# Side-chain requirements for a nanobody against an Ignicoccus protein

A surface made of tyrosine rings and small aliphatic side chains poses a problem of shape: a binder must cover uneven nonpolar patches while leaving nearby polar groups with hydrogen-bond partners or access to water. Such a site, largely helical, was examined on the phosphomevalonate dehydratase small subunit-like domain-containing protein from Ignicoccus. All structures and effects described here were predicted by a model, and real binding may differ.

Target sequence: MTLKAFSRQVFEMKEVCGRALLVENLGKAEVVKVKGRISFLGEVNPKEGKLYDGRSIANRILIAKGPKGSTVGAYVIYALKYYSNAPLAIIFEEESDPIVVSGSVVAGITHGDKFGRIDVSDGELCEVIVDHGKLCLRC

Starting nanobody: QVQLQESGGGLVQAGGSLRLSCAASGNLSRFISVGWYRQAPGKEREFVAGIFPSLPIYADSVKGRFTISRDNAKNTVYLQMNSLKPEDTAVYYCAAFSVERLRFYWGQGTQVTVSS

Computed backbone of the complex, before any changes:
């Protein structure tokens, strides 16, 4: 008797890791994935905790290729915390910049970069963890 | 609302120093960031240095040469510029960012010219 046909298709975890620039809160949340680079001034409403396309980033995992724009990005990141709308984490595929790092530190928001290609879907539930000194997404 | 007034610009030889001042007519504590931007002819306005809210942040091009500081009692922000280079020539603007208005408030600018 053999019943091996069904047991091998159990859920496979996806995991991708990058540099931990600041570690504060960790845990599970839905991903909000921005196509390309993110302009915090141009794309984020901190008072509502939303992207201008209407997606909420409050308590979610914000993923983008990297930052674009000016120093105002740091100020919008702080404003997200000021209005109690901070994301759980800000994750970049490519290298962050000193402005976003400073905003994340001042606001106390988990931030990582240099994850490489993050092949997860918008809306997917992932977990933010620290593993061997790196910041990781486990989905 | 705040009004910002820069002073301390001028002509200086390369390698020299200048100290810029930005006096505010209003409570700077209502702003999450105060700092300096500059604009050379034909170029876009670019970040130089800022305090956010207590953390000094510098553009790579000025790191190690410029120092930003704040005197809350005088409601004034300073930019100490050392080892000046001709490429530092620009109009320097004081700027403050309001979290409530989500916008900058700008000074009128002060010219810095660094001769070779």
């Amino acid at each position: 008797m053999t019943l091996k046909a069904f047991s091998r298709q159990v859920f496979e975890m996806k995991e991708v890791c990058g540099r931990a620039l600041l570690v504060e809160n960790l845990g599970k949340a839905e991903v909000v994935k921005v196509k390309g680079r993110i302009s915090f001034l141009g794309e984020v409403n901190p008072k509502e905790g939303k992207l201008y396309d209407g997606r909420s980033i409050a308590n979610r995992i914000l993923i983008a290729k990297g930052p674009k724009g000016s120093t105002v990005g740091a100020y919008v990141i702080y404003a997200l915390k000021y209005y109690s709308n901070a994301p759980l984490a800000i994750i970049f595929e490519e290298e962050s910049d000193p402005i976003v790092v400073s905003g994340s530190v001042v606001a106390g928001i988990t931030h990582g970069d240099k994850f490489g290609r993050i092949d997860v879907s918008d809306g997917e539930l992932c977990e933010v963890i620290v593993d061997h000194g790196k910041l990781c997404l486990r989905c | 609302q705040v009004q910002l007034q820069e002073s301390g610009g001028g002509l200086v030889q390369a390698g020299g120093s200048l100290r810029l001042s930005c006096a505010a007519s209003g409570n700077l504590s209502r702003f999450i960031s105060v700092g300096w931007y500059r604009q050379a002819p034909g170029k876009e306005r670019e970040f130089v240095a800022g305090i956010f809210p207590s953390l000094p942040i510098y553009a790579d091009s000025v790191k190690g040469r410029f120092t930003i500081s704040r005197d809350n009692a005088k409601n004034t922000v300073y930019l100490q510029m050392n080892s000046l280079k001709p490429e530092d020539t620009a109009v320097y603007y004081c700027a403050a960012f309001s979290v409530e208005r989500l916008r900058f408030y700008w000074g009128q600018g002060t010219q810095v010219t660094v001769s070779s």

Residues were numbered sequentially along each chain, not by an antibody convention. In the starting model, target Y75 was surrounded by binder I32 and S33 (CDR1), F52 (CDR2), and F97 and F104 (CDR3). The CDR3 loop also reached target P46 and K47, while binder framework residues Y37 and F47 met target T71. All mutations were made in the nanobody, and each mutant was compared with the parent sequence, meaning the best design at that point.

## 1. S33V, L102R and F104D

The combination of S33V, L102R and F104D was predicted to be severely damaging. Binder S33 had hydrogen-bonded to target Y75, L102 had rested on target P46, and F104 had covered target V72 and Y75. The mutant could not be placed reliably on the target. Losing the hydroxyl or bringing charges onto nonpolar surface could each have been responsible.

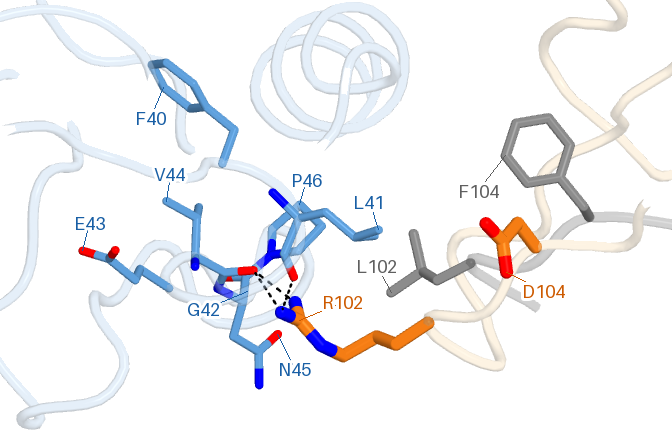
L102R and F104D near target residues F40 to P46, with old side chains in gray, new ones in orange and target residues in blue. Throughout, dashed lines are the polar contacts of just the one model drawn; a bond that most other predictions lack is treated as absent in the text.

## 2. V99I

V99I in CDR3 was predicted to strengthen binding and entered the parent sequence. Valine had contacted target A79 and Y82. Isoleucine kept these contacts, reached target Y78 and formed a backbone hydrogen bond with target Y83, while binder L55 gained contact with target V106. The extra methylene probably filled spare room along the helix without sacrificing the β-branched shape.

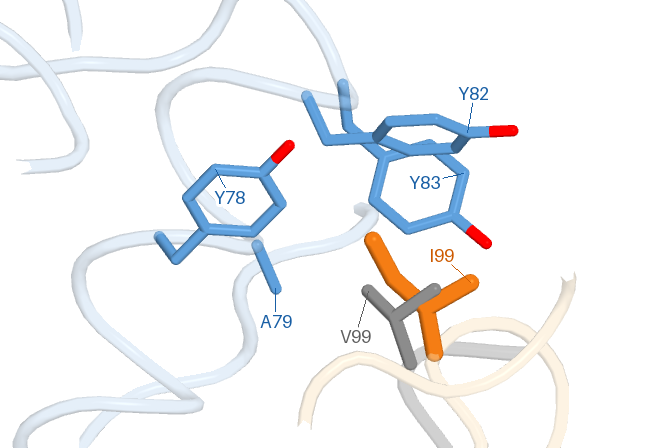
V99I with target Y78, A79, Y82 and Y83.

## 3. F97W, I99W and F104M

The calculation strongly disfavored the mutant carrying F97W, I99W and F104M. The phenylalanines had shared target V72 and Y75, and the isoleucine had lain against target Y78, A79 and Y82. No dependable complex emerged. Two indole rings may have crowded CDR3, although no individual mutation could be blamed.

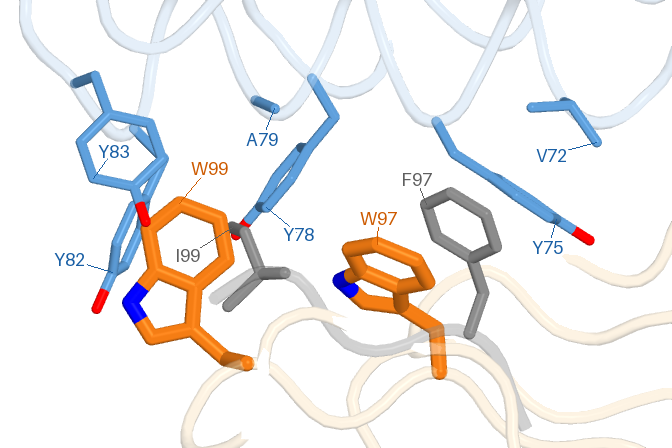
I99W and F97W laid onto the parent's pose, with target V72, Y75, Y78 and Y82.

## 4. P53Y

With P53Y in CDR2, the nanobody was far less likely to bind, by the model. Proline had touched target Y78 and V106, whereas the tyrosine mutant had no well-defined binding orientation. A broad, rigid ring may have been difficult to fit beside the target's own tyrosine.

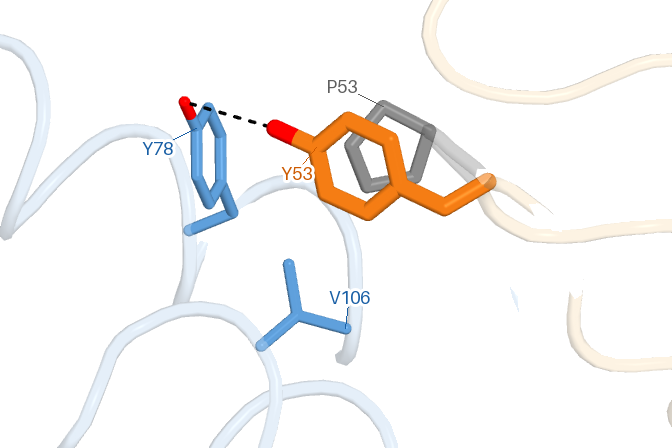
P53Y beside target Y78 and V106.

## 5. F97W and L102Y

Pairing F97W with L102Y was predicted to weaken binding greatly. Binder F97 had lain against target V72 and Y75, and L102 against the target loop at P46 and K47. The mutant's placement was too uncertain to show whether either larger side chain, or both, caused the loss.

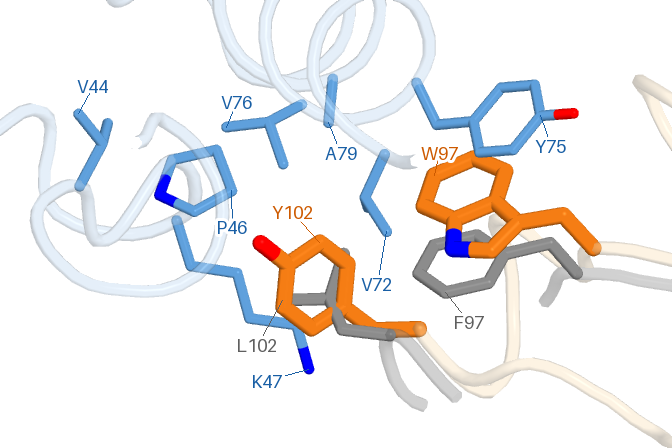
L102Y and F97W with target P46, K47, V72 and Y75.

## 6. S33Y

S33Y alone was heavily disfavored by the calculation. Serine had both touched and hydrogen-bonded to target Y75, and no convincing interface formed after its replacement. Tyrosine also carries a hydroxyl, but much farther from the backbone, and its ring was probably too large for this close approach.

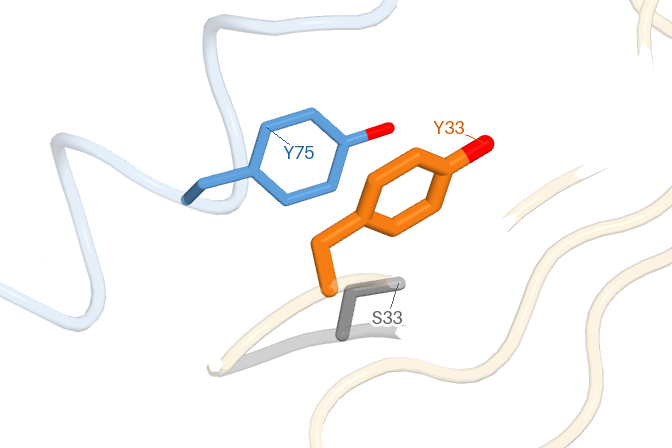
S33Y next to target Y75.

## 7. I99V, L102F and F104L

Together, I99V, L102F and F104L were predicted to be highly damaging. They reversed the earlier gain at binder position 99 and reshaped the side chains facing target P46, K47, V72 and Y75. The model could not settle on a complex. Because every replacement was nonpolar, hydrophobicity alone appeared insufficient in CDR3.

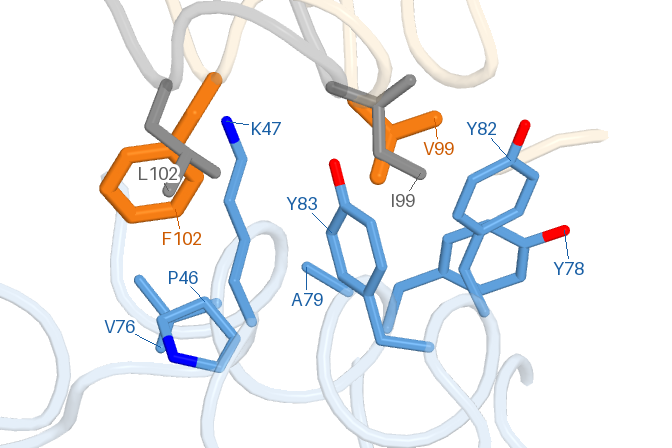
L102F and I99V with target P46, K47, Y78, A79 and Y82.

## 8. L102S

L102S made the nanobody much less likely to bind, by the model. Leucine had covered target P46 and K47, and the mutant lacked a reliable bound position. A proline ring and the methylenes of lysine both offer nonpolar surface, which a short, polar serine was probably unable to bury.

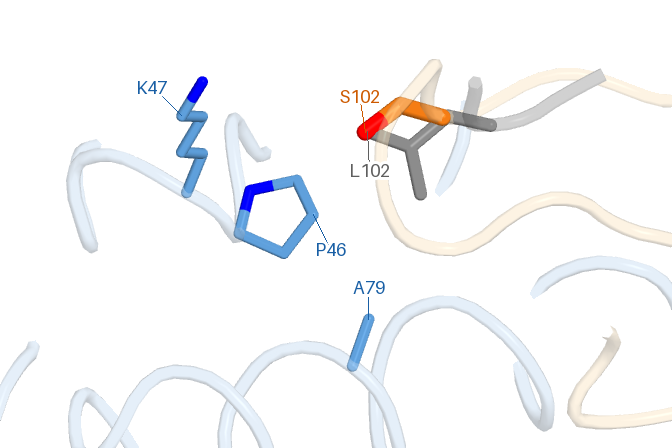
L102S facing target P46, K47 and A79.

## 9. P53Y and L102I

The double mutant P53Y and L102I was predicted to weaken binding sharply. The replaced residues had contacted target Y78 and V106, and target P46 and K47, respectively, but no new contacts could be assigned with confidence. Since P53Y had been very unfavorable alone, this result revealed little about isoleucine at binder position 102.

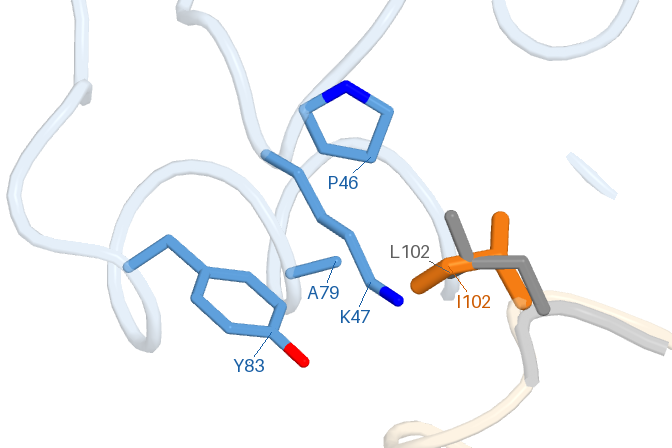
L102I with target P46, K47, A79 and Y83.

## 10. F52R and E100Q

F52R with E100Q was strongly disfavored by the calculation. Binder F52 had nestled among target A74, Y75, Y78, G103 and V106, and E100 had formed a backbone hydrogen bond with target K47. The mutant yielded no trustworthy interface. Burying arginine in that largely nonpolar patch was a plausible cost, as was removing a negative charge near the lysine, but the effects were not separated.

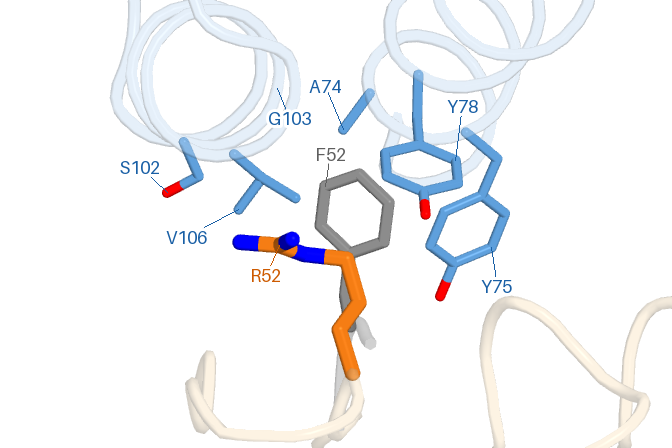
F52R laid onto the parent's pose, among target A74, Y75, Y78, S102, G103 and V106.

## 11. I99F and E100M

Introducing I99F and E100M left the nanobody far less likely to bind, by the model. These adjacent CDR3 residues had bridged the target helix around Y82 and the target loop at K47, and their replacements had no clear placement. The bulkier ring, the lost charge or both may have unsettled that bridge.

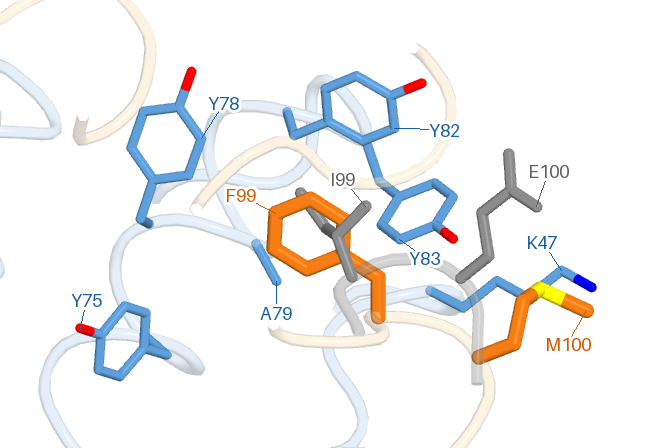
I99F and E100M with target K47, Y78, A79, Y82 and Y83.

## 12. I99T

The single mutation I99T was predicted to be very damaging. Isoleucine's contacts with target Y78, A79 and Y82 gave way to a poorly defined complex. Threonine is also β-branched and is close in size to valine, which had supported an interface in the starting design. Its polarity was therefore a likelier cause than its size alone.

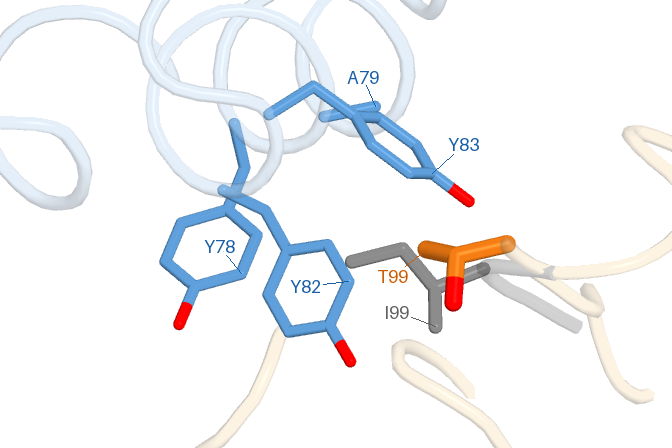
I99T against target Y78, A79, Y82 and Y83.

## 13. P53K

P53K was favored by the calculation and was carried forward. Lysine contacted target Y78 and V106, just as proline had, and binder L55 lost its contact with target V106, so the contacts did not explain the gain. Proline itself was evidently dispensable, and a slender, flexible chain may have fitted where tyrosine could not.

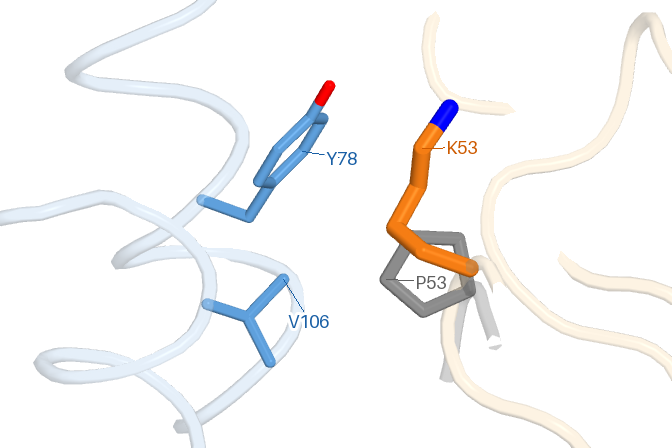
P53K beside target Y78 and V106.

## 14. F31Y and F97W

F31Y and F97W were jointly predicted to be advantageous, and both joined the parent sequence. Binder position 31 in CDR1 made no persistent target contact before or after, while W97 retained the contacts with target V72 and Y75. The larger indole may have covered them better, although an indirect contribution from Y31 could not be excluded. Tryptophan at position 97 was thus acceptable in this background, despite its presence in mutants 3 and 5.

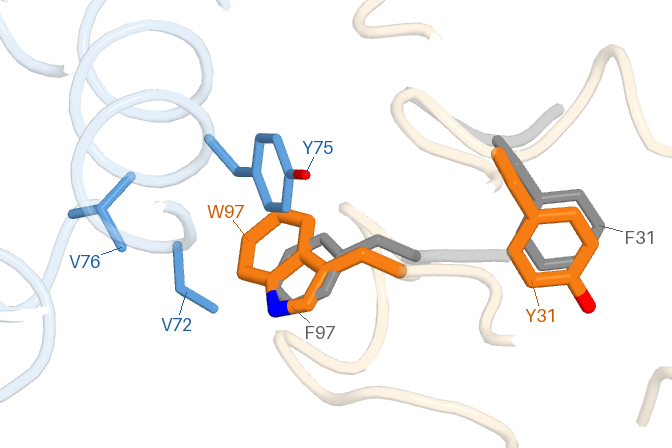
F97W and F31Y, shown with target V72, Y75 and V76.

## 15. F52L, W97F and L102F

Combining F52L, W97F and L102F was predicted to weaken binding substantially. Binder L52 kept target Y75 and V106 but lost A74, Y78 and G103, and binder F97 kept only target Y75. Binder F102 met target V76 instead of P46 and K47, and the backbone hydrogen bond between binder E100 and target K47 disappeared. A regained contact between binder L55 and target V106 apparently did not offset this erosion across CDR2 and CDR3.

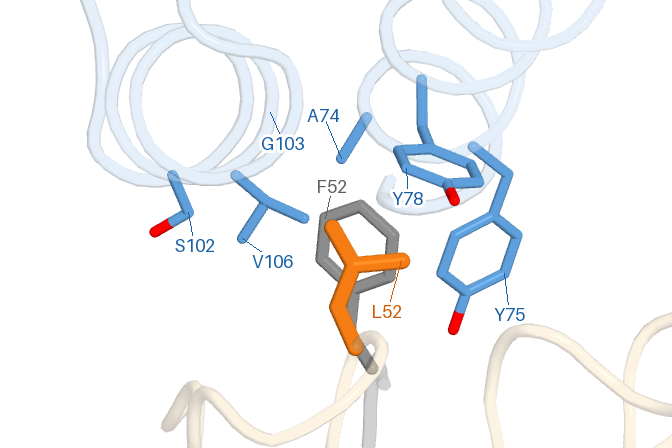
F52L among target A74, Y75, Y78, S102, G103 and V106.

## 16. I32V and I99N

The mutant with I32V and I99N was much less likely to bind, by the model. Binder I32 had leaned on target Y75 and Y78, and I99 on target Y78, A79 and Y82. No credible bound arrangement remained. A penalty for polar asparagine would agree with the I99T result, but shortening residue 32 may also have mattered.

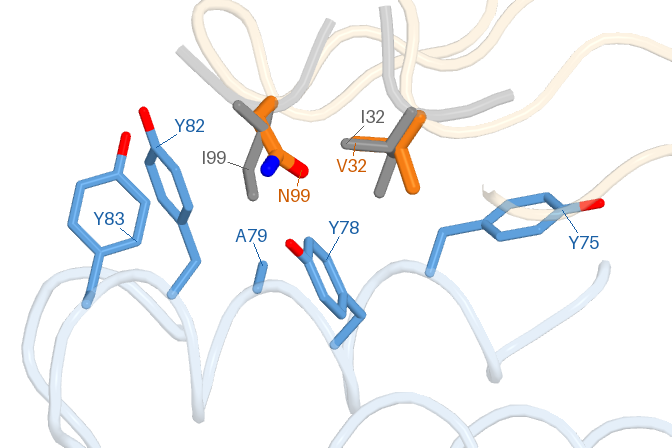
I99N and I32V with target Y75, Y78, A79, Y82 and Y83.

## 17. S33A, I57L and F104M

S33A, I57L and F104M together were predicted to strengthen binding, and this mutant became the parent sequence. Alanine stayed against target Y75 without serine's hydrogen bond. Binder residue 57 in CDR2 only grazed target S102 in either form, and methionine made much lighter contact with target V72 and Y75 than phenylalanine had. Elsewhere, binder K53 gained a hydrogen bond to target Y78. A small shift in the interface may have outweighed the local losses, but no single mutation could be credited.

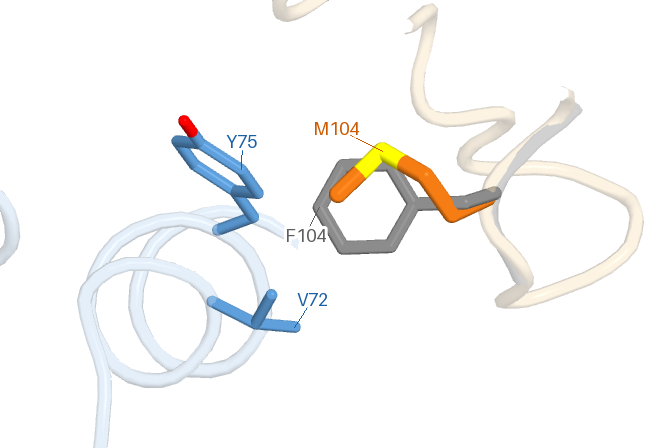
F104M near target V72 and Y75.

## 18. F52W

The calculation strongly disfavored F52W. Tryptophan preserved the contacts with target A74, Y75, Y78, G103 and V106 and added both packing and a hydrogen bond at target S102, which binder L55 ceased to touch. These changes did not account for so large a decline. Strain from fitting the bigger ring was one possibility.

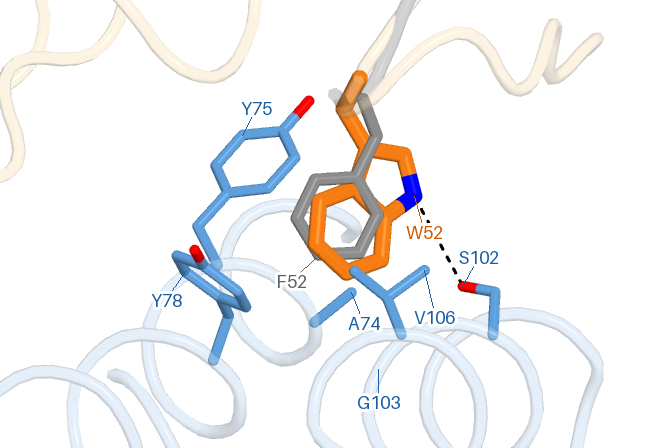
F52W among target A74, Y75, Y78, S102, G103 and V106.

## The resulting design and the site's preferences

The best design was mutant 17, which differed from the start by F31Y, S33A, P53K, I57L, F97W, V99I and F104M. Its interface was modelled with confidence, and it was predicted to be far more likely to bind than the starting nanobody.

Final sequence: QVQLQESGGGLVQAGGSLRLSCAASGNLSRYIAVGWYRQAPGKEREFVAGIFKSLPLYADSVKGRFTISRDNAKNTVYLQMNSLKPEDTAVYYCAAWSIERLRMYWGQGTQVTVSS

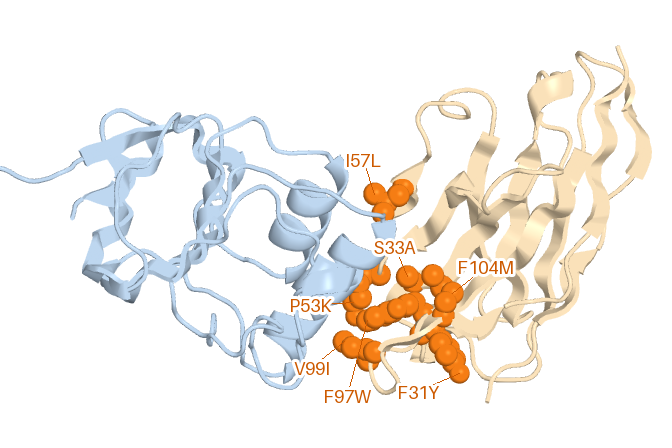
The whole final complex, with the target in pale blue, the binder in pale orange and side chains that differ from the start as orange spheres.

The predictions favored closely sized nonpolar side chains around target Y75 and Y78. On the binder, these were I32, a small residue at 33, phenylalanine at 52 and an aromatic ring at 97, where the best design had tryptophan. Isoleucine was preferred at binder position 99, against target Y78, A79 and Y82, and leucine at 102, against target P46 and K47. Hydrogen bonds complemented this packing, linking binder Y37 to target T71, the flexible binder K53 to target Y78, and, through backbone atoms, binder I99 and E100 to target Y83 and K47.

Single mutations argued against tyrosine at binder positions 33 and 53, tryptophan at 52, and small polar residues at 99 and 102. Charges at 52, 102 and 104 and aromatic rings at 99 and 102 appeared only in disfavored combinations, so the evidence against them was less direct. Neither the hydroxyl at 33 nor the ring at 104 was essential. Overall, the model favored side chains that matched the local space and polarity, and additional contacts did not by themselves make a better design.